Side-chain changes in a minibinder against a Rhizobium sporulation related protein

The target is a sporulation related protein from an unclassified Rhizobium, and the sequence used may be one domain of it. Its modelled binding site spans helices, strands and loops, and mixes nonpolar with charged side chains.

Target sequence: MRYYVYAIHTDDTRNRLHEVFDNLAEAAAIERELQSRTQPGDNYFVRMFPAQNVEEARVKADRMRTVPLMLN

The starting design is a helical minibinder of 86 residues: SEEDRAVVRELIEALERRFAELEAEAESGGGSEELRRIARIIKRKLTRLVRAVREGSKSLDDILDARAKISNALDYFAQAIRRARQ

The two are predicted to dock like this:
């Protein structure tokens, strides 16, 4: 289990893996730092989450990018 | 680990603070039925997550996964608020 920090795009742009961490505190700190750099109107947001491997992380990131996820 | 549990607690508390800030922002901008509906959905999910943390009914990984999903909902809520104000 590792912690993945992704840029999740709200349009058709491909999601981008920023960095992977073994340490939760480091992953949380990087998420916070990258989030502080985003501006209103940007076409992405930064999210940290756990995953077993990079393929699972990609699937999770893809599922996070749509508005309908708010209605689950 | 105790350190990981403390990080998770802080992340959940930050989630709660962010939701409260967005609720206030939505209300100050005149509010709308759509924004209130979105807020109610997020509140239910967040309340459920906070309860699961307190009761120990979820692993730390499951809590972090749910937290990420609620964080996404908050980002979409923030975008909806901005669109309503333009």
């Amino acid at each position: 289990m590792r912690y993945y920090v992704y840029a999740i795009h709200t349009d058709d742009t491909r999601n981008r893996l920023h960095e992977v961490f073994d340490n939760l505190a480091e992953a949380a700190a990087i998420e916070r730092e990258l989030q502080s750099r985003t501006q209103p109107g940007d076409n992405y947001f930064v999210r940290m989450f756990p995953a077993q491997n990079v393929e699972e992380a990609r699937v999770k990131a893809d599922r996070m990018r749509t508005v309908p996820l708010m209605l689950n | 680990s105790e350190e990981d549990r403390a990080v998770v607690r802080e992340l959940i508390e930050a989630l709660e603070r962010r939701f409260a800030e967005l609720e206030a922002e939505a209300e100050s901008g005149g509010g709308s039925e759509e924004l209130r509906r979105i807020a109610r959905i997020i509140k239910r999910k967040l309340t459920r997550l906070v309860r699961a943390v307190r009761e120990g009914s979820k692993s730390l990984d499951d809590i972090l996964d749910a937290r990420a999903k609620i964080s996404n909902a908050l980002d979409y809520f923030a975008q909806a608020i901005r669109r309503a104000r333009q």

All structures and effects described here are computed, and none is measured. Each round is compared with the parent, the best design so far. Changes are always to the binder, and target residues are marked as such.

Round 1 tests K45F/A73I. In helix 2, K45 hydrogen-bonds to the backbone of target N72, while A73 in helix 3 grazes target M70. Predicted affinity is about the same, and the parent stays. Neither new residue holds a contact, but binder A68 and N72 now engage target M64, perhaps offsetting the lost bond.

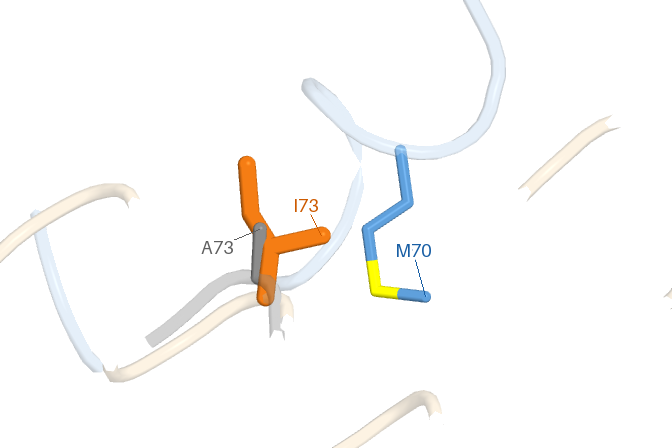
A73I near target M70, with the old side chain gray, the new one orange and the target blue. These views use one predicted model apiece and draw its polar contacts as dashes; the text follows the consensus of the predictions, so the two can differ.

Round 2 makes L11F/Q79M. L11 in helix 1 rests on target A28, and Q79 in helix 3 has no steady partner. The calculation shows no clear preference. F11 reaches target M48 as well as A28, and M79 stays free, so added contact brings no evident gain.

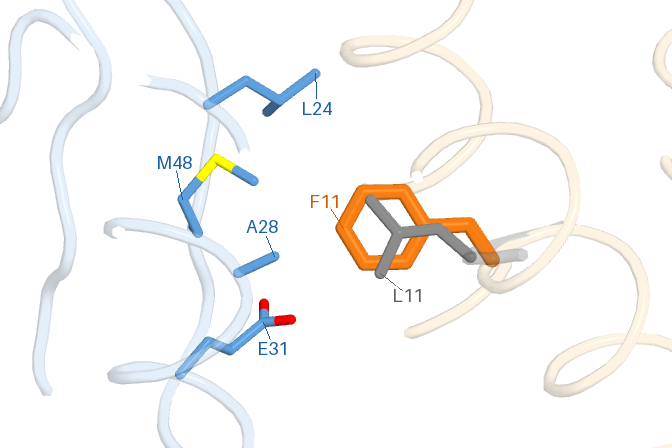
L11F with target L24, A28, E31 and M48.

Round 3 introduces R67Y/A68Y in helix 3, where R67 forms a salt bridge with target E31 and A68 lies against target R47. Predicted affinity falls sharply. Y67 has no stable contact, Y68 engages target E31, R47 and the M48 backbone, and the binder shifts. A ring in place of alanine's methyl group may force that movement.

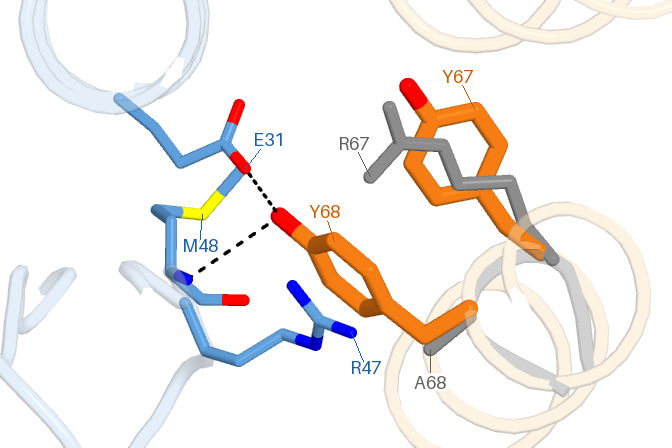
R67Y/A68Y with target E31, R47 and M48, the old binder laid onto the new pose.

Round 4 tries V7I/R67G. V7 in helix 1 touches target L24 and A25, and R67 pairs with target E31. The variant is strongly disfavored by the calculation, and its placement is too uncertain to assign contacts. Glycine cannot keep the salt bridge and may also destabilize the helix.

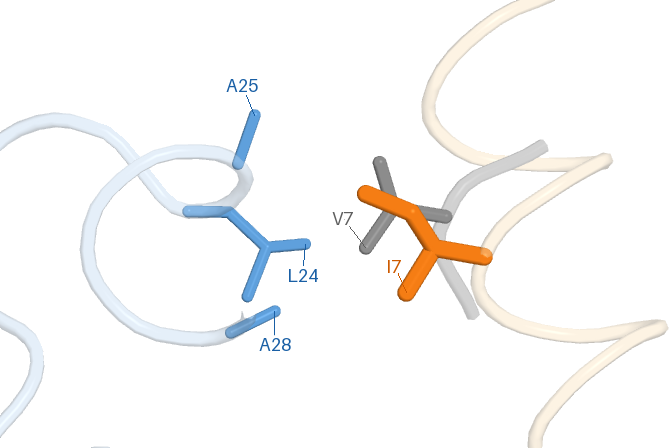
V7I with target L24, A25 and A28.

In round 5, V8W/F77D replaces a helix 1 valine that brushes target L24 and a helix 3 phenylalanine with no steady target contact. The pair is predicted to weaken binding greatly. W8 settles against target L24, binder L64 loses that contact, and D77 stays unengaged. Tryptophan may crowd out L64, or aspartate may disturb the binder's own packing.

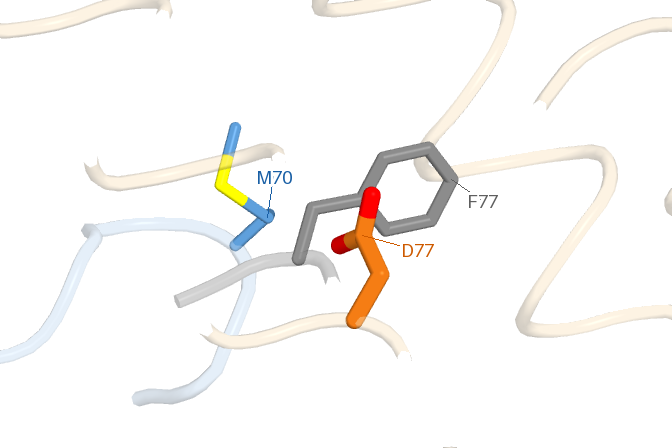
F77D near target M70.

Round 6 combines L11F/A73V, at residues that touch target A28 and, faintly, target M70. Predicted affinity is essentially unchanged. F11 again adds target M48, while V73 makes no lasting contact. Together with rounds 1 and 2, this suggests that both positions tolerate somewhat larger nonpolar groups.

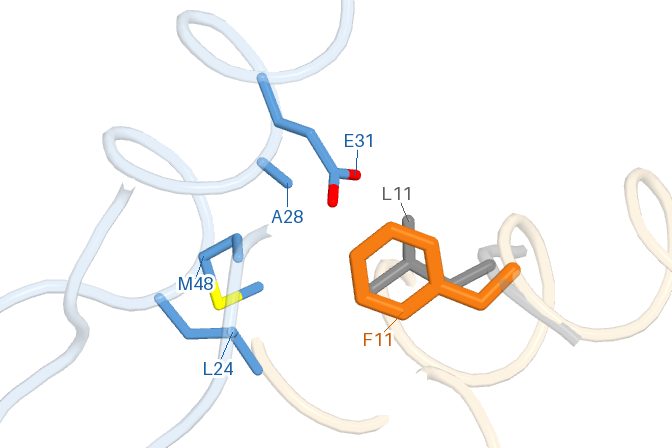
L11F beside target L24, A28, E31 and M48.

Round 7 tests R67F/S71A, changing the partner of target E31 and a helix 3 serine lying against target R47. The calculation strongly disfavors it. A71 still meets target R47 and hydrogen-bonds to it through its backbone, but F67 holds no contact. Leaving target E31 without its polar partner is a plausible cost.

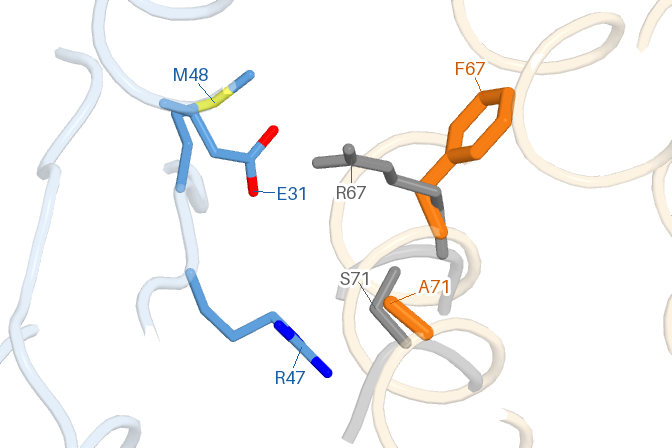
R67F/S71A with target E31, R47 and M48.

Round 8 makes R67Y/D75L, replacing helix 3 residues that form salt bridges with target E31 and R47, respectively. Predicted affinity rises, and this variant becomes the parent. Y67 lies against target E31 and hydrogen-bonds to it, while L75 meets target F45. Tyrosine's hydroxyl probably satisfies the carboxylate while leucine covers an aromatic surface, although neither change is tested alone. The contrast with round 3 points to A68Y as a likely problem there.

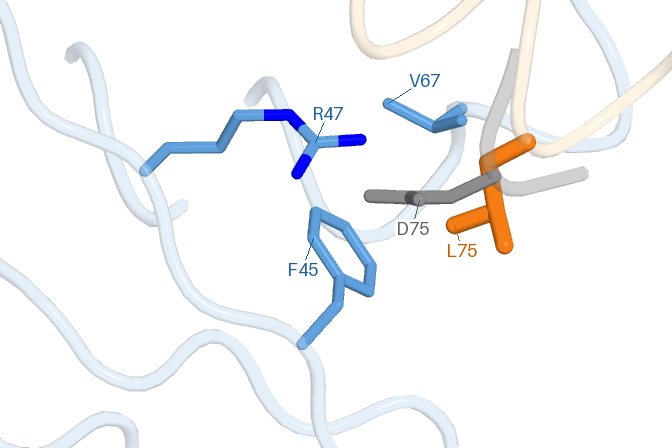
D75L with target F45, R47 and V67.

Round 9 applies E3D/S71T. E3 in helix 1 has no steady partner, and S71 touches target R47 and bonds to it through its backbone. Predicted affinity falls steeply. D3 remains free, and T71 keeps the contact but loses the hydrogen bond. Threonine's branch near the backbone may spoil the local geometry.

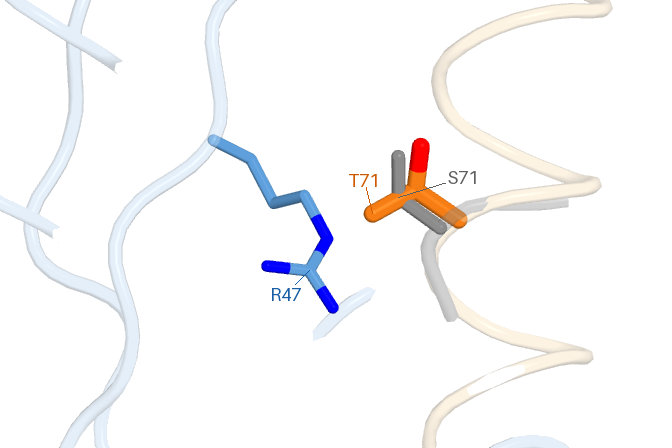
S71T beside target R47.

Round 10 tests L75D/Q79S, where L75 rests on target F45 and Q79 skims target P68. The changes are predicted to weaken binding. D75 recovers its salt bridge with target R47 but gives up target F45, and S79 is unengaged. This suggests that leucine suits position 75 better than a complementary charge, though Q79S may contribute.

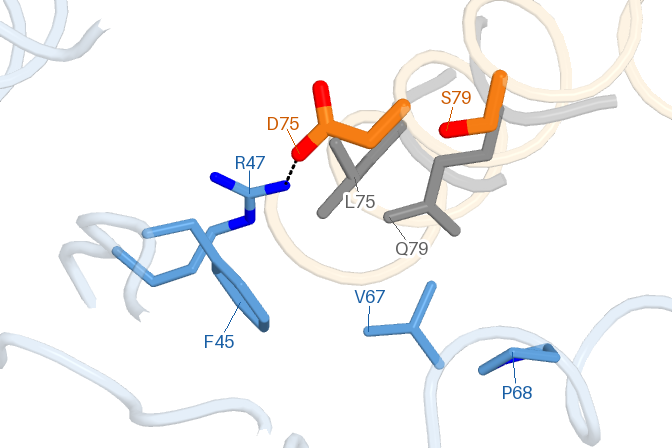
L75D/Q79S with target F45, R47, V67 and P68.

Round 11 introduces L60R/N72I in helix 3. L60 touches target L24, while binder N72 hydrogen-bonds to target R47 and contacts target V67. A large fall in predicted affinity follows. R60 bonds to target Y3, and I72 sits against target F45 and M64. These contacts apparently cannot replace the nonpolar contact and hydrogen bond given up.

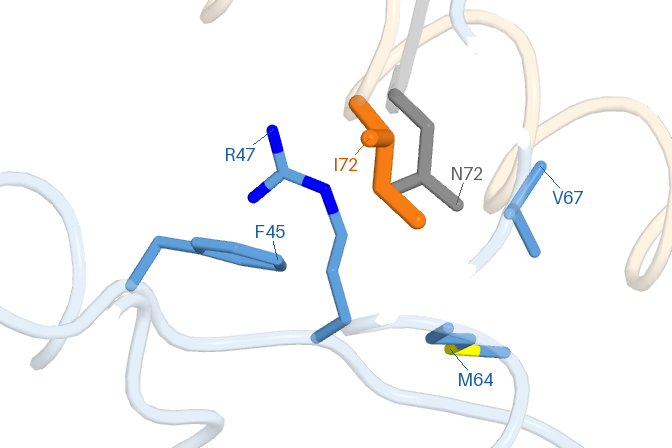
N72I with target F45, R47, M64 and V67.

Round 12 tries L11Y/N72K. L11 now only grazes target A28, E31 and M48, and binder N72 engages target R47 and V67. The pair is heavily disfavored by the calculation. No reliable arrangement of the complex emerges, so repulsion between the lysine and target R47 is only a possibility.

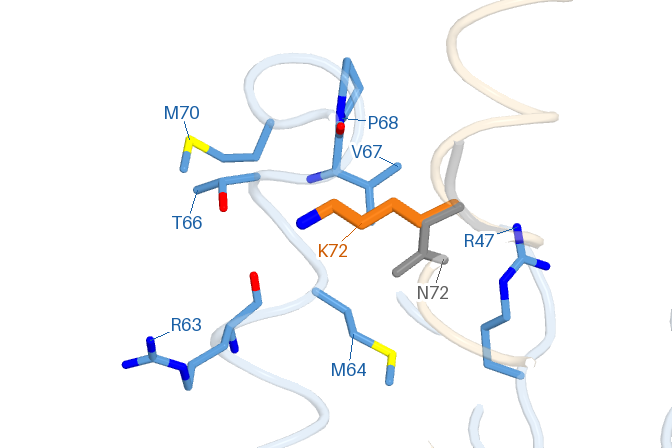
N72K laid onto the parent's pose, with target R47, M64, V67 and nearby residues.

In round 13, A24R/Y67L changes a helix 1 alanine with no steady contact and the tyrosine bonded to target E31. Predicted affinity falls. Neither new residue engages the target. The likelier cause is leucine's inability to hydrogen-bond to the glutamate.

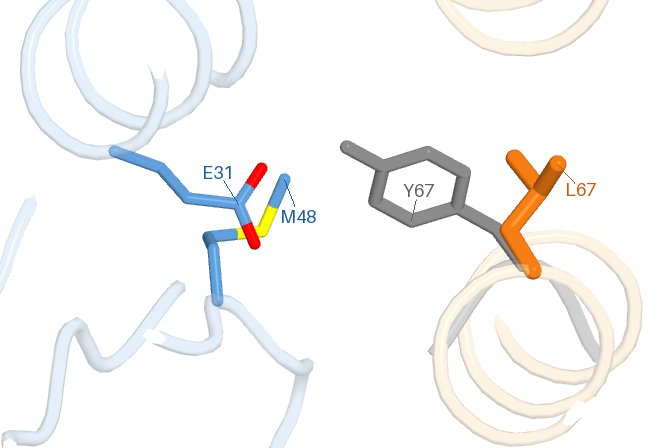
Y67L with target E31 and M48.

Round 14 makes L64Y/A68M. L64 in helix 3 nestles among target Y3, L24 and P50, and A68 lightly touches target R47, M48 and M64. Binding is predicted to weaken greatly, and the binder cannot be placed with confidence. Both replacements are larger and may keep the helix from seating.

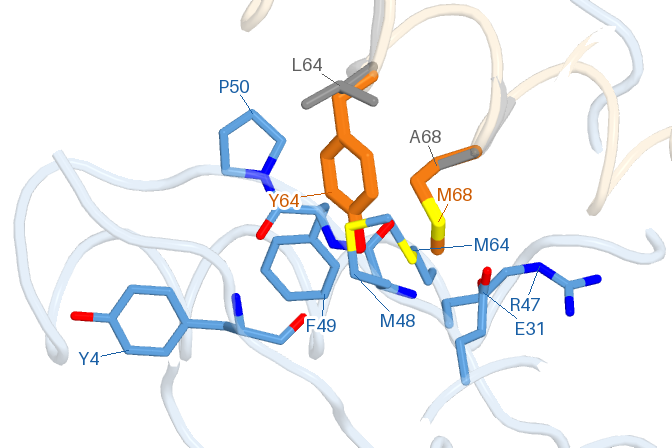
L64Y/A68M laid onto the parent's pose, with target residues including R47, M48, F49, P50 and M64.

Round 15 tests V8M/N72Q. V8 brushes target L24, and binder N72 bonds to target R47 and touches target V67. Predicted affinity drops far below the parent's. M8 is unengaged, while Q72 bonds to the backbone of target M64 and T66 and touches target M64 and P68. The longer side chain seems to carry the amide away from target R47. Binder L60 also loses target L24.

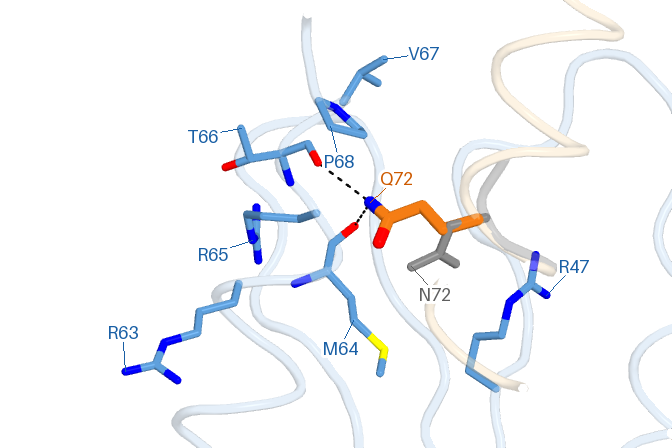
N72Q with target R47 and the stretch from R63 to P68.

Round 16 applies D4N/L64I. D4 in helix 1 touches target L24, and L64 contacts target Y3, L24 and P50. The variant is favored by the calculation and becomes the parent. Those contacts persist, and I64 adds target M48. Isoleucine may fit this nonpolar patch better at the same volume, but removing the charge at position 4 could also matter.

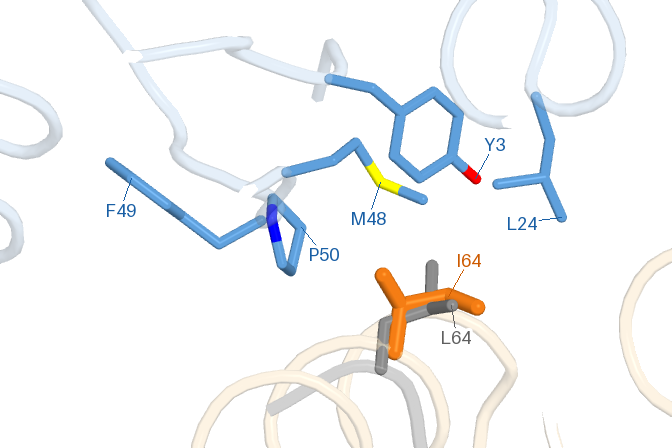
L64I with target Y3, L24, M48, F49 and P50.

Round 17 tries Y67I/S71Q, at the residues that hydrogen-bond to target E31 and, through the backbone, target R47. Predicted affinity holds about level, and the parent is kept. I67 makes no steady contact, but Q71 bonds to target E31 and Q35 while retaining the backbone bond to target R47. Glutamine seems to take over the tyrosine's polar role, which would explain the difference from round 13.

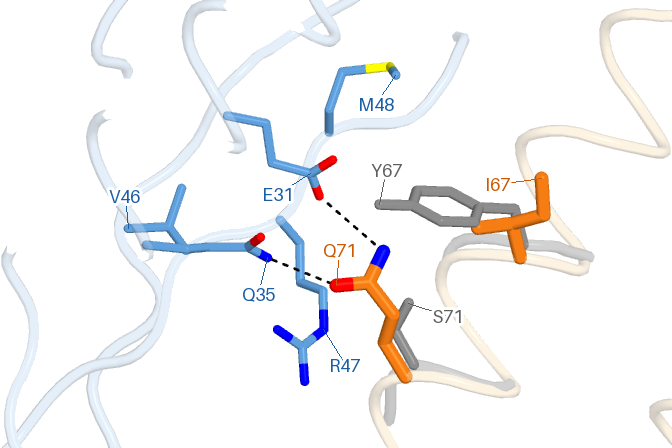
Y67I/S71Q with target E31, Q35, V46, R47 and M48.

Round 18 makes N72T/L75D, where binder N72 bonds to target R47 and L75 lies on target F45. The calculation disfavors the pair. T72 keeps the bond and adds target F45 and M64, and D75 touches target F45 and pairs with target R47. The contacts do not explain the decline, though it echoes round 10, which also restores aspartate.

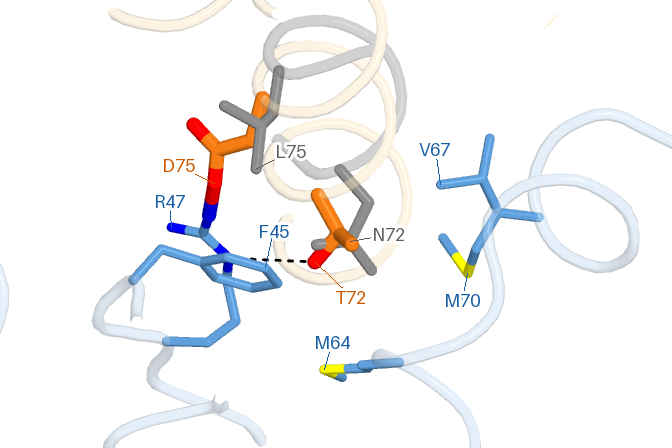
N72T/L75D with target F45, R47, M64, V67 and M70.

The best design carries D4N/L64I/R67Y/D75L, from rounds 8 and 16. Its predicted affinity is far above that of the start, and its interface is modelled with confidence.

Final sequence: SEENRAVVRELIEALERRFAELEAEAESGGGSEELRRIARIIKRKLTRLVRAVREGSKSLDDIIDAYAKISNALLYFAQAIRRARQ

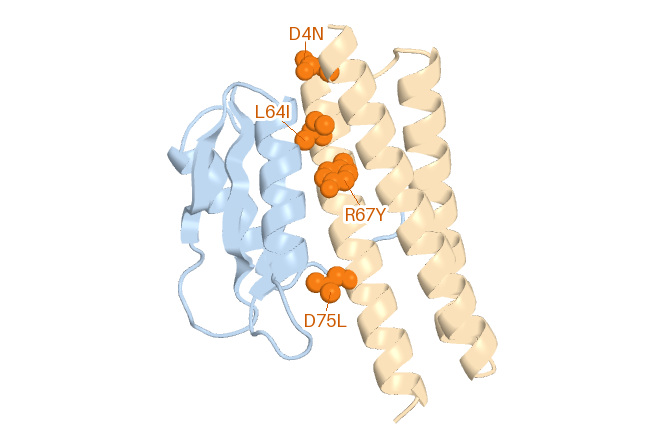
The final complex, with the target pale blue, the binder pale orange and side chains that differ from the start as orange spheres.

The predictions favor an interface carried by helix 3. They prefer medium-sized nonpolar side chains at I64, against target Y3, L24, M48 and P50, and at L75, against target F45, although each arrives with a second change. Binder N4, V7 and L60 surround target L24, D65 pairs with target K60, and I41 and Y76 reach the target's C-terminal loop. Target E31 is best served by a hydrogen-bond donor, either Y67 or, about equally, Q71 alongside I67. Target R47 is matched by hydrogen bonds from binder N72 and the backbone at 71, and position 68 appears best kept small.

On the evidence of paired changes, the predictions disfavor added bulk at 64 and 68, threonine at 71, aspartate at 75 or 77, every tested replacement of binder N72, and leaving target E31 without a polar partner. Extra contacts or salt bridges do not in themselves ensure a rise in predicted affinity.